The target is a Nudix hydrolase domain-containing protein from Tevenvirinae.

Target sequence: MEHSAGIIFYNKKTQKVLLAHATETPYWGIPKGHIDPGEDAIAAAIRETKEEIGFDVHSYDLIDFGVKYYIPKKDLHIFIYNGSELPIASECVCTAWFYKDERKVFEMDRFEWVSVSDIPKYCNPSMSNLIASFF

Starting minibinder sequence: MDIIEIVVAYLAQLNPRERRQFLRRNRRALERLIDDAFEGNPDDPEARAAAAQLMAEYYRYIRRR

Backbone model:
């Protein structure tokens, strides 16, 4: 069982959620990643968000919704962001990368605020259902 | 839809033990959310109603002493 943590950024004025595009795939998702050994879920969510969209989150700006089923053998600890300042998509930057065929590939390469109603056009069904469950 | 409405709807799905755990786990964040909802939504009756409901739930389940 994999344990990951992630943050939903929601803009109530526009009813949009921030999504990041997974490089060289058709899929988008919320910032998220594996919880490291000895790391708690909130620390993982904050660290992964900094790595994947370049946005600093303080723990006091997060509401903890606990662990949710995501896909077989993977659950996802979900937080919703309630800070006063929202990420600006054009200023988001991913610094997380991996080697693919001996080249660096950044994990995320595009960022968009997407209307809640349009989420299924961007995300796989598991991510779409997870996000929709809060709206 | 305000984030406070999301929280209230979520709480409605929880049993009393789960509700208490959620409220305790999120104490500071929820206090801020309640304050922000009252201050930021003078013309939004749904957000204000959710804030009042969350405040009532919060004090029911969180010991003040």
């Amino acid at each position: 069982m994999e344990h990951s943590a992630g943050i939903i950024f929601y803009n109530k004025k526009t009813q949009k959620v921030l999504l990041a595009h997974a490089t060289e795939t058709p899929y988008w998702g919320i910032p998220k990643g594996h919880i490291d050994p000895g790391e708690d879920a909130i620390a993982a969510a904050i660290r992964e968000t900094k790595e994947e969209i370049g946005f600093d989150v303080h723990s006091y700006d997060l509401i903890d919704f606990g662990v949710k089923y995501y896909i077989p053998k993977k659950d996802l600890h979900i937080f919703i962001y309630n800070g006063s300042e929202l990420p600006i998509a054009s200023e988001c930057v991913c610094t997380a990368w991996f080697y693919k065929d001996e080249r660096k590939v950044f994990e995320m390469d595009r960022f968009e605020w997407v209307s809640v109603s349009d989420i299924p056009k961007y995300c796989n069904p598991s991510m779409s259902n997870l996000i929709a469950s809060f709206f | 839809m305000d984030i406070i409405e999301i929280v209230v709807a979520y709480l409605a799905q929880l049993n009393p033990r789960e509700r208490r755990q959620f409220l305790r786990r999120n104490r500071r964040a929820l206090e801020r959310l309640i304050d922000d909802a009252f201050e930021g939504n003078p013309d939004d009756p749904e957000a204000r109603a959710a804030a009042a409901q969350l405040m009532a739930e919060y004090y029911r389940y969180i010991r003040r002493r």

Nothing here has been measured: every structure and every effect on binding is a computed prediction.

Would you expect A29K to loosen the binder's hold on the target?

Result: No, the predicted hold is about the same, so the starting design remains our baseline, the design to beat. In the binder's second helix, A29 only grazes target Y60, L62 and I63. Lysine rests against target Y60 and hydrogen-bonds to the backbone at S59 and L62. The cost of restraining a flexible, well-hydrated side chain may cancel what those bonds offer.

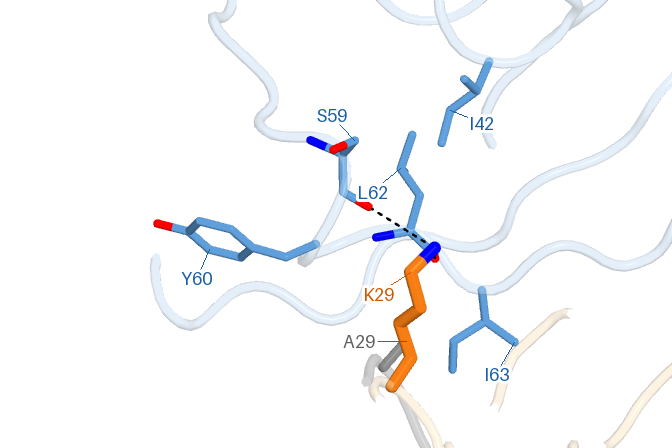
A29K, with the old side chain in gray, the new one in orange, and target I42, S59, Y60, L62 and I63 in blue. Each close-up shows one of several predicted models, with close polar atoms joined by dashes; the description keeps to bonds found in a majority of the models.

May I ask whether I3E, L33A and N41Y together are bad news for binding?

Result: Yes, predicted binding is far worse, and the baseline stands. In the first helix, position 3 leaves target N82 to lie against target Y10 and form a salt bridge with K12. In the second, L33A gives up a light touch on target I63, while the loop mutation N41Y loses one on target K12. The new salt bridge does not rescue the variant, and we cannot single out a culprit.

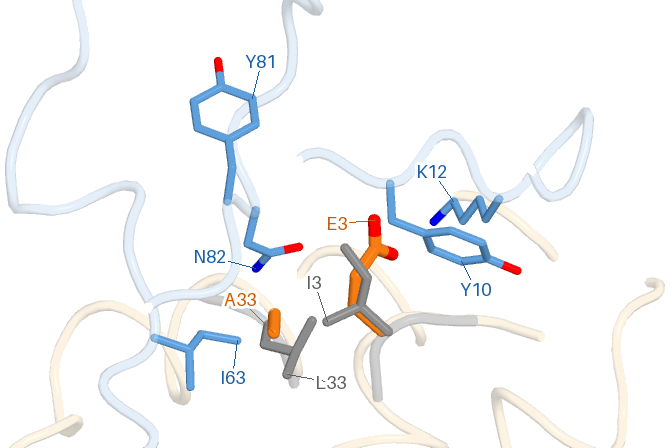
I3E and L33A, with target Y10, K12, I63, Y81 and N82.

What happens to affinity when N26Y enters the binder?

Result: Predicted affinity falls steeply, and the mutation is dropped. N26, in the second helix, sits against target I63 and D64 and hydrogen-bonds to the D64 backbone. With tyrosine, the binder cannot be placed reliably. Perhaps the ring is too large for a spot where a small amide reaches the edge of a target strand.

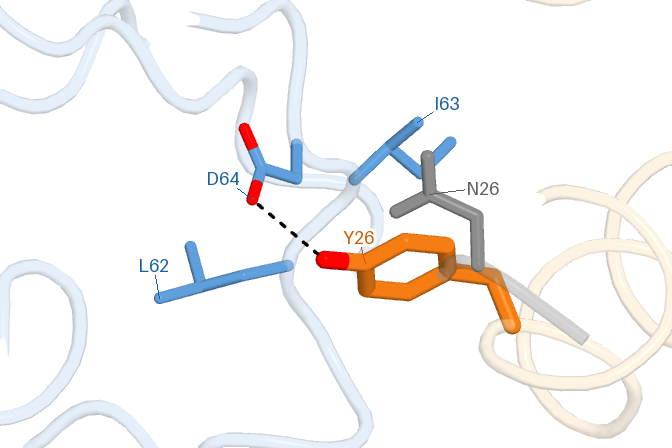
N26Y, with target L62, I63 and D64.

Does the I4V variant represent an improvement in binding?

Result: Yes, a predicted improvement, and it becomes the baseline. Neither isoleucine nor valine at this first-helix position keeps in contact with the target, so the contacts do not explain the gain.

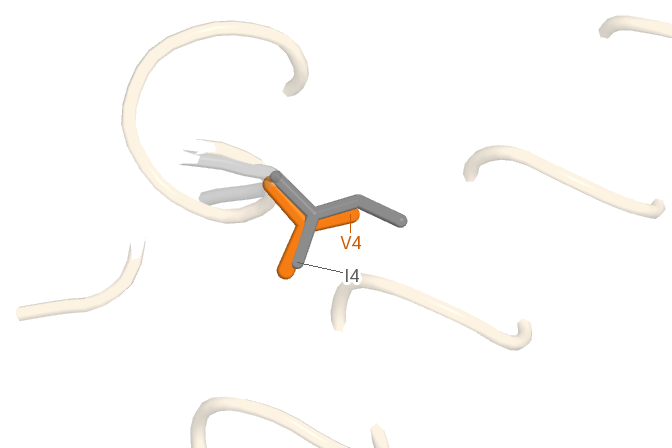
I4V, with no target residue near enough to draw.

If this new baseline carried N26Y, would it hold the target more firmly?

Result: No, it is predicted to hold far less firmly, so N26 stays. Once more, the asparagine's fit against target I63 and D64, backbone hydrogen bond included, gives way to an uncertain binding arrangement. Valine at binder position 4 evidently does not make the tyrosine acceptable.

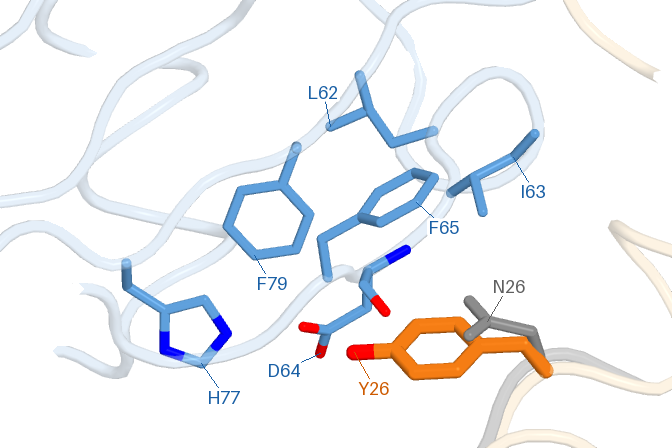
The N26Y variant laid onto the earlier design's pose, with target L62, I63, D64, F65, H77 and F79.

Would you expect I6V, N26H and R32K together to weaken the grip?

Result: Yes, the modelled grip is much weaker, and none is kept. In the first helix, I6 nestles among target Y10, F134 and F135; the smaller valine trades Y10 for F65. H26 preserves the asparagine's contacts and adds a hydrogen bond to the target L62 backbone. In the second helix, R32K gives up a bond to the target Y60 backbone and a salt bridge with D61, reaching N82 and S84 instead.

Other contacts move too: binder I3 switches from target N82 to Y10, binder A29 engages target I63 and N82, and the binder's own Y10 loses target K68. This suggests a shift of the whole interface, which we cannot assign to any one mutation.

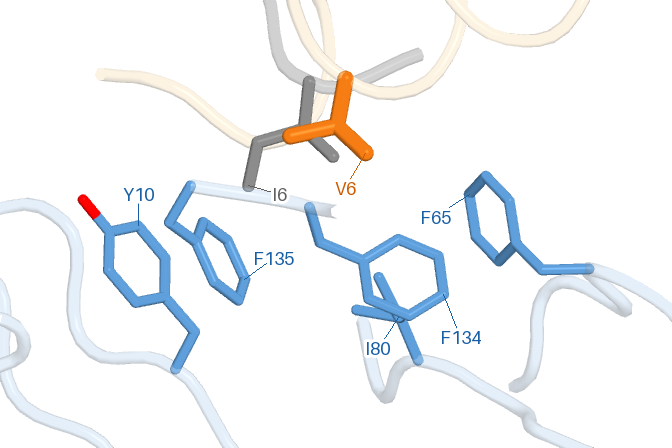
I6V, with target Y10, F65, I80, F134 and F135.

Is the combination of A9K, R28G and A29V bad news for binding, do you think?

Result: No, the prediction is good news, and all three join I4V in the baseline. In the first helix, K9 hydrogen-bonds to the target F135 backbone, where alanine has no lasting contact. V29 turns a faint touch on target L62 and I63 into packing along Y60, D61, L62 and I63. Position 28, in the second helix, stays off the target, and binder R32 loses its salt bridge with target D61.

Lysine's reach and valine's compact hydrophobic bulk are both plausible sources of the gain, but no variant tests either mutation alone.

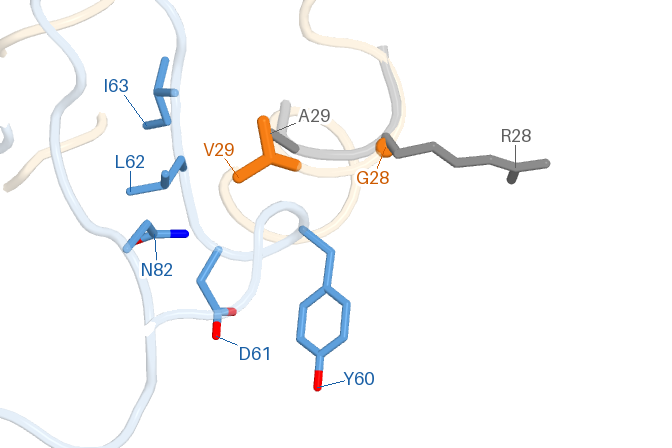
A29V and R28G, with target Y60, D61, L62, I63 and N82.

What becomes of affinity when V8L is introduced?

Result: Computed affinity holds steady, and the baseline keeps V8. Neither side chain at this first-helix position engages the target. Binder L30 now leans on target I63, without evident benefit.

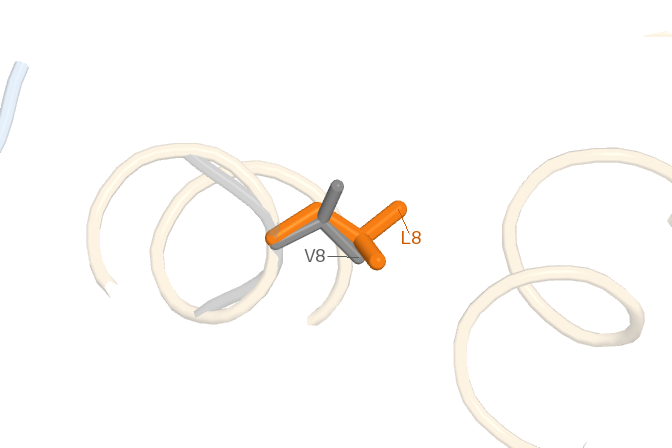
V8L, with no target residue close enough to show.

Is the Y59R variant an improvement?

Result: No, predicted binding is neither better nor worse, so Y59 stays. This third-helix position has no stable contact with the target before or after, which probably explains why trading a ring for a charge matters so little.

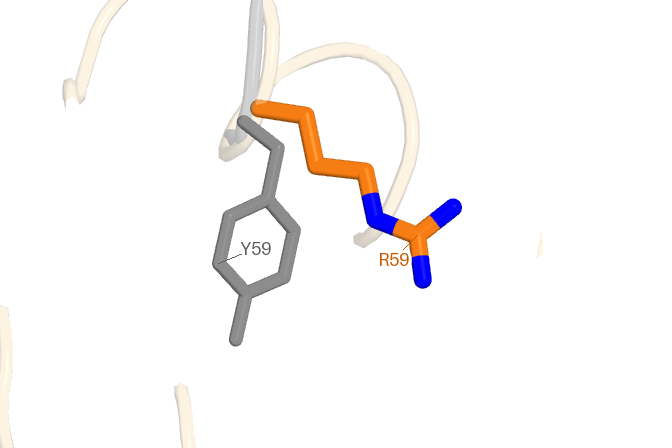
Y59R, with no target residue within drawing range.

Given I6S, K9F and V29M, would the binder hold on more firmly?

Result: No, the expected hold is far weaker, and the baseline is unchanged. The variant has no trustworthy placement, so we can reason only from the old contacts. Small, polar serine seems a poor substitute for I6 among target Y10, F134 and F135. A phenylalanine side chain cannot make K9's hydrogen bond to target F135, and methionine may fit the target's Y60 to I63 stretch less neatly than valine. Any or all could be responsible.

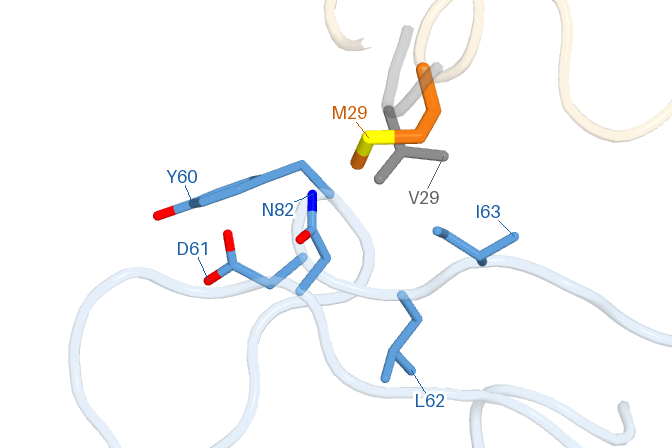
V29M, with target Y60, D61, L62, I63 and N82.

Would you expect E57T to loosen the hold?

Result: No, the computed hold is essentially unchanged, and E57 is retained. Neither glutamate nor threonine at this third-helix position settles against the target, so the charge appears dispensable for binding.

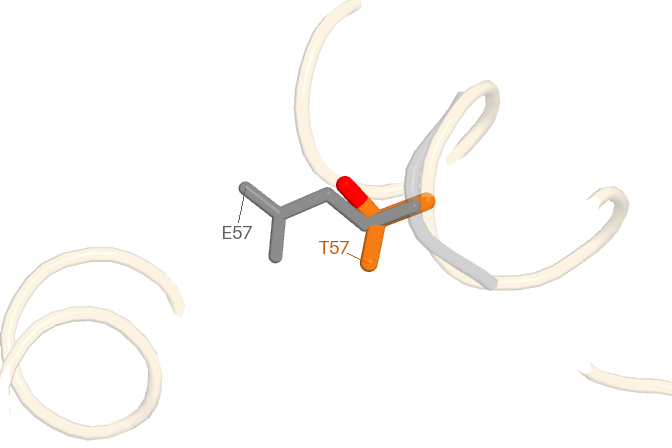
E57T, with no target residue near enough to appear.

May I ask whether K9L, F22V and R32Q spell trouble for binding?

Result: Yes, serious trouble is predicted, and the variant is set aside. K9L loses the hydrogen bond to target F135. In the second helix, F22 lies across target I63 and F65, whereas valine merely brushes D64. R32Q loses both the packing and the backbone bond at target Y60. Binder V7 picks up target I63, apparently too little to offset losses spread over both helices, though we cannot say which loss costs most.

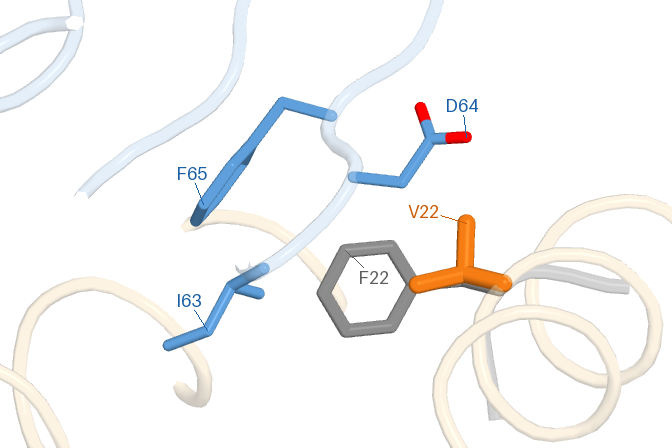
F22V, with target I63, D64 and F65.

What happens to affinity with K9R, Y10H and Y59E together?

Result: Predicted affinity stays about level, and the baseline stands. R9 keeps the bond to the target F135 backbone and also rests against that residue. In the first helix, binder Y10 contacts target F65 and K68, hydrogen-bonding to K68 and the F65 backbone; histidine retains only the packing on F65. Position 59 remains off the interface. Meanwhile binder I6 gains target F65 and binder V7 gains target I63, so added packing may balance the lost bonds.

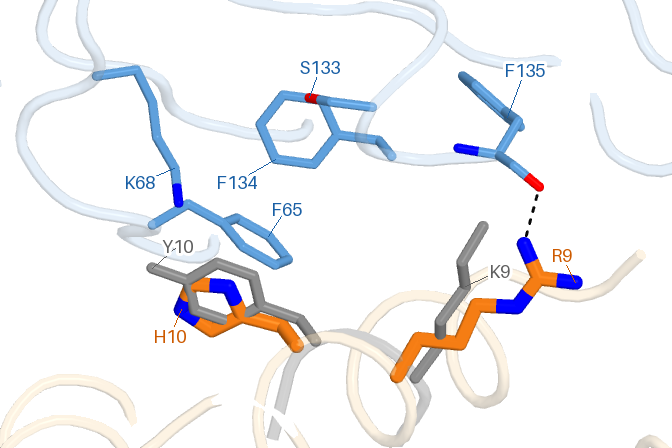
Y10H and K9R, with target F65, K68, S133, F134 and F135.

Does E31K improve binding to the target?

Result: No, modelled binding is much the same, and E31 stays. This second-helix position makes no sustained target contact with either charge. Binder R32 recovers its salt bridge with target D61, and the flat outcome suggests that this bridge adds little.

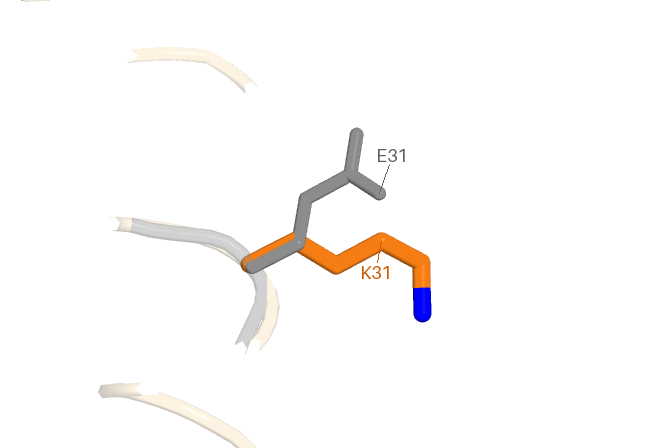
E31K, with no target residue close enough to draw.

Suppose the binder carried Y10L, L30V and R32F: would it hold more firmly?

Result: No, far less firmly by prediction, and none is carried forward. L10 still meets target F65 but lacks tyrosine's hydrogen bonds and its contact with K68. In the second helix, V30 loses leucine's glancing contact with target I63, and F32 gives up target Y60, only skimming N82. Binder I6 gains target F65, but binder F22 loses target I63 and binder V29 loses target D61 and L62. Removing hydrogen-bonding side chains may unsettle the neighboring packing, though the individual effects cannot be separated.

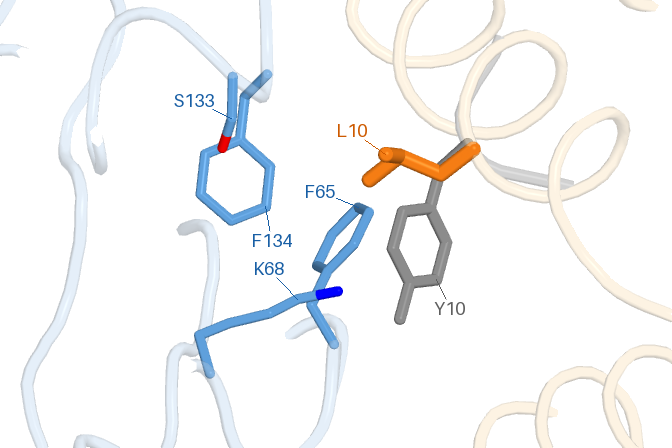
Y10L, with target F65, K68, S133 and F134.

Would you expect A47L to slacken the binder's grip?

Result: No, the predicted grip is about as before, and A47 remains. Like alanine, leucine at this third-helix position finds no steady partner on the target, so its extra hydrophobic surface presumably goes unused.

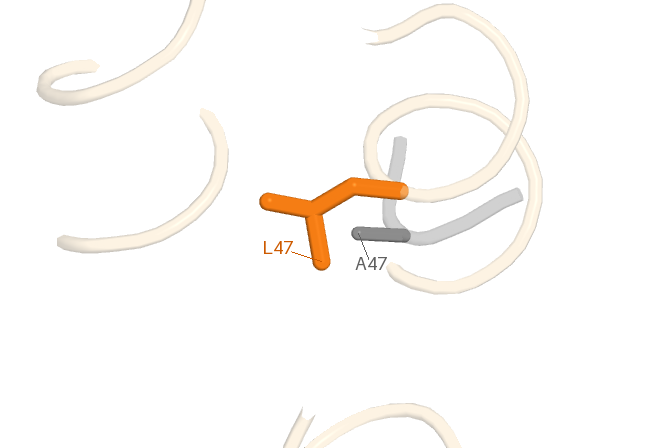
A47L, with no target residue near enough to show.

The best design overall carries I4V, A9K, R28G and A29V. It is predicted to bind better than the starting design, and its interface is modelled with confidence.

Final sequence: MDIVEIVVKYLAQLNPRERRQFLRRNRGVLERLIDDAFEGNPDDPEARAAAAQLMAEYYRYIRRR

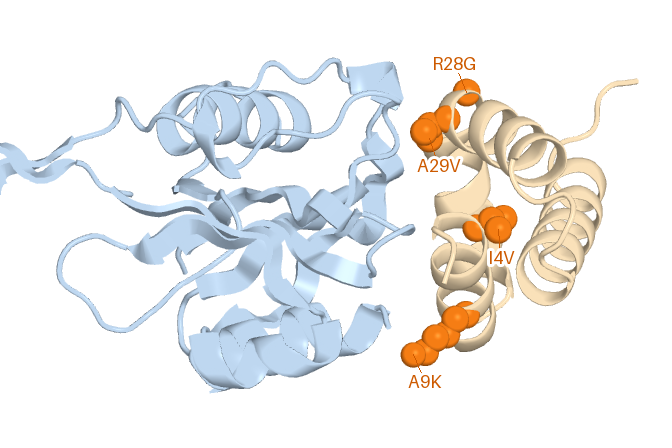
The whole final complex, with the target in pale blue, the binder in pale orange, and the side chains that differ from the start as orange spheres.

So what does this target want from a binder? The predictions favor hydrophobic packing flanked by hydrogen bonds to the target's backbone. On the binder's first helix, that means isoleucine at 6 among target Y10, F134 and F135, and a long hydrogen-bond donor at 9, lysine or perhaps arginine, for target F135. Tyrosine at 10 suits target F65 and K68, although histidine is tolerated in one combination. In the opening loop, binder M1 meets target Y10 and F135, and binder D2 pairs with target K12, but no variant tests them.

On the second helix, the predictions favor a large hydrophobic ring at 22 over target I63 and F65, a small amide at 26 for the target D64 backbone, compact valine at 29 along target Y60 to I63, and arginine at 32 for the target Y60 backbone. Binder R25, also untested, pairs with target D64, and binder L33 rests on target N82. Away from the interface, valine is favored at 4, for reasons the contacts leave open.

The predictions argue most clearly against tyrosine at 26. On the weaker evidence of combined mutations, they also discourage shrinking binder I6 or F22, putting hydrophobic residues at 9, and replacing R32. They offer no reward for the substitutions tried in the third helix, and an added hydrogen bond or salt bridge does not by itself promise better predicted binding.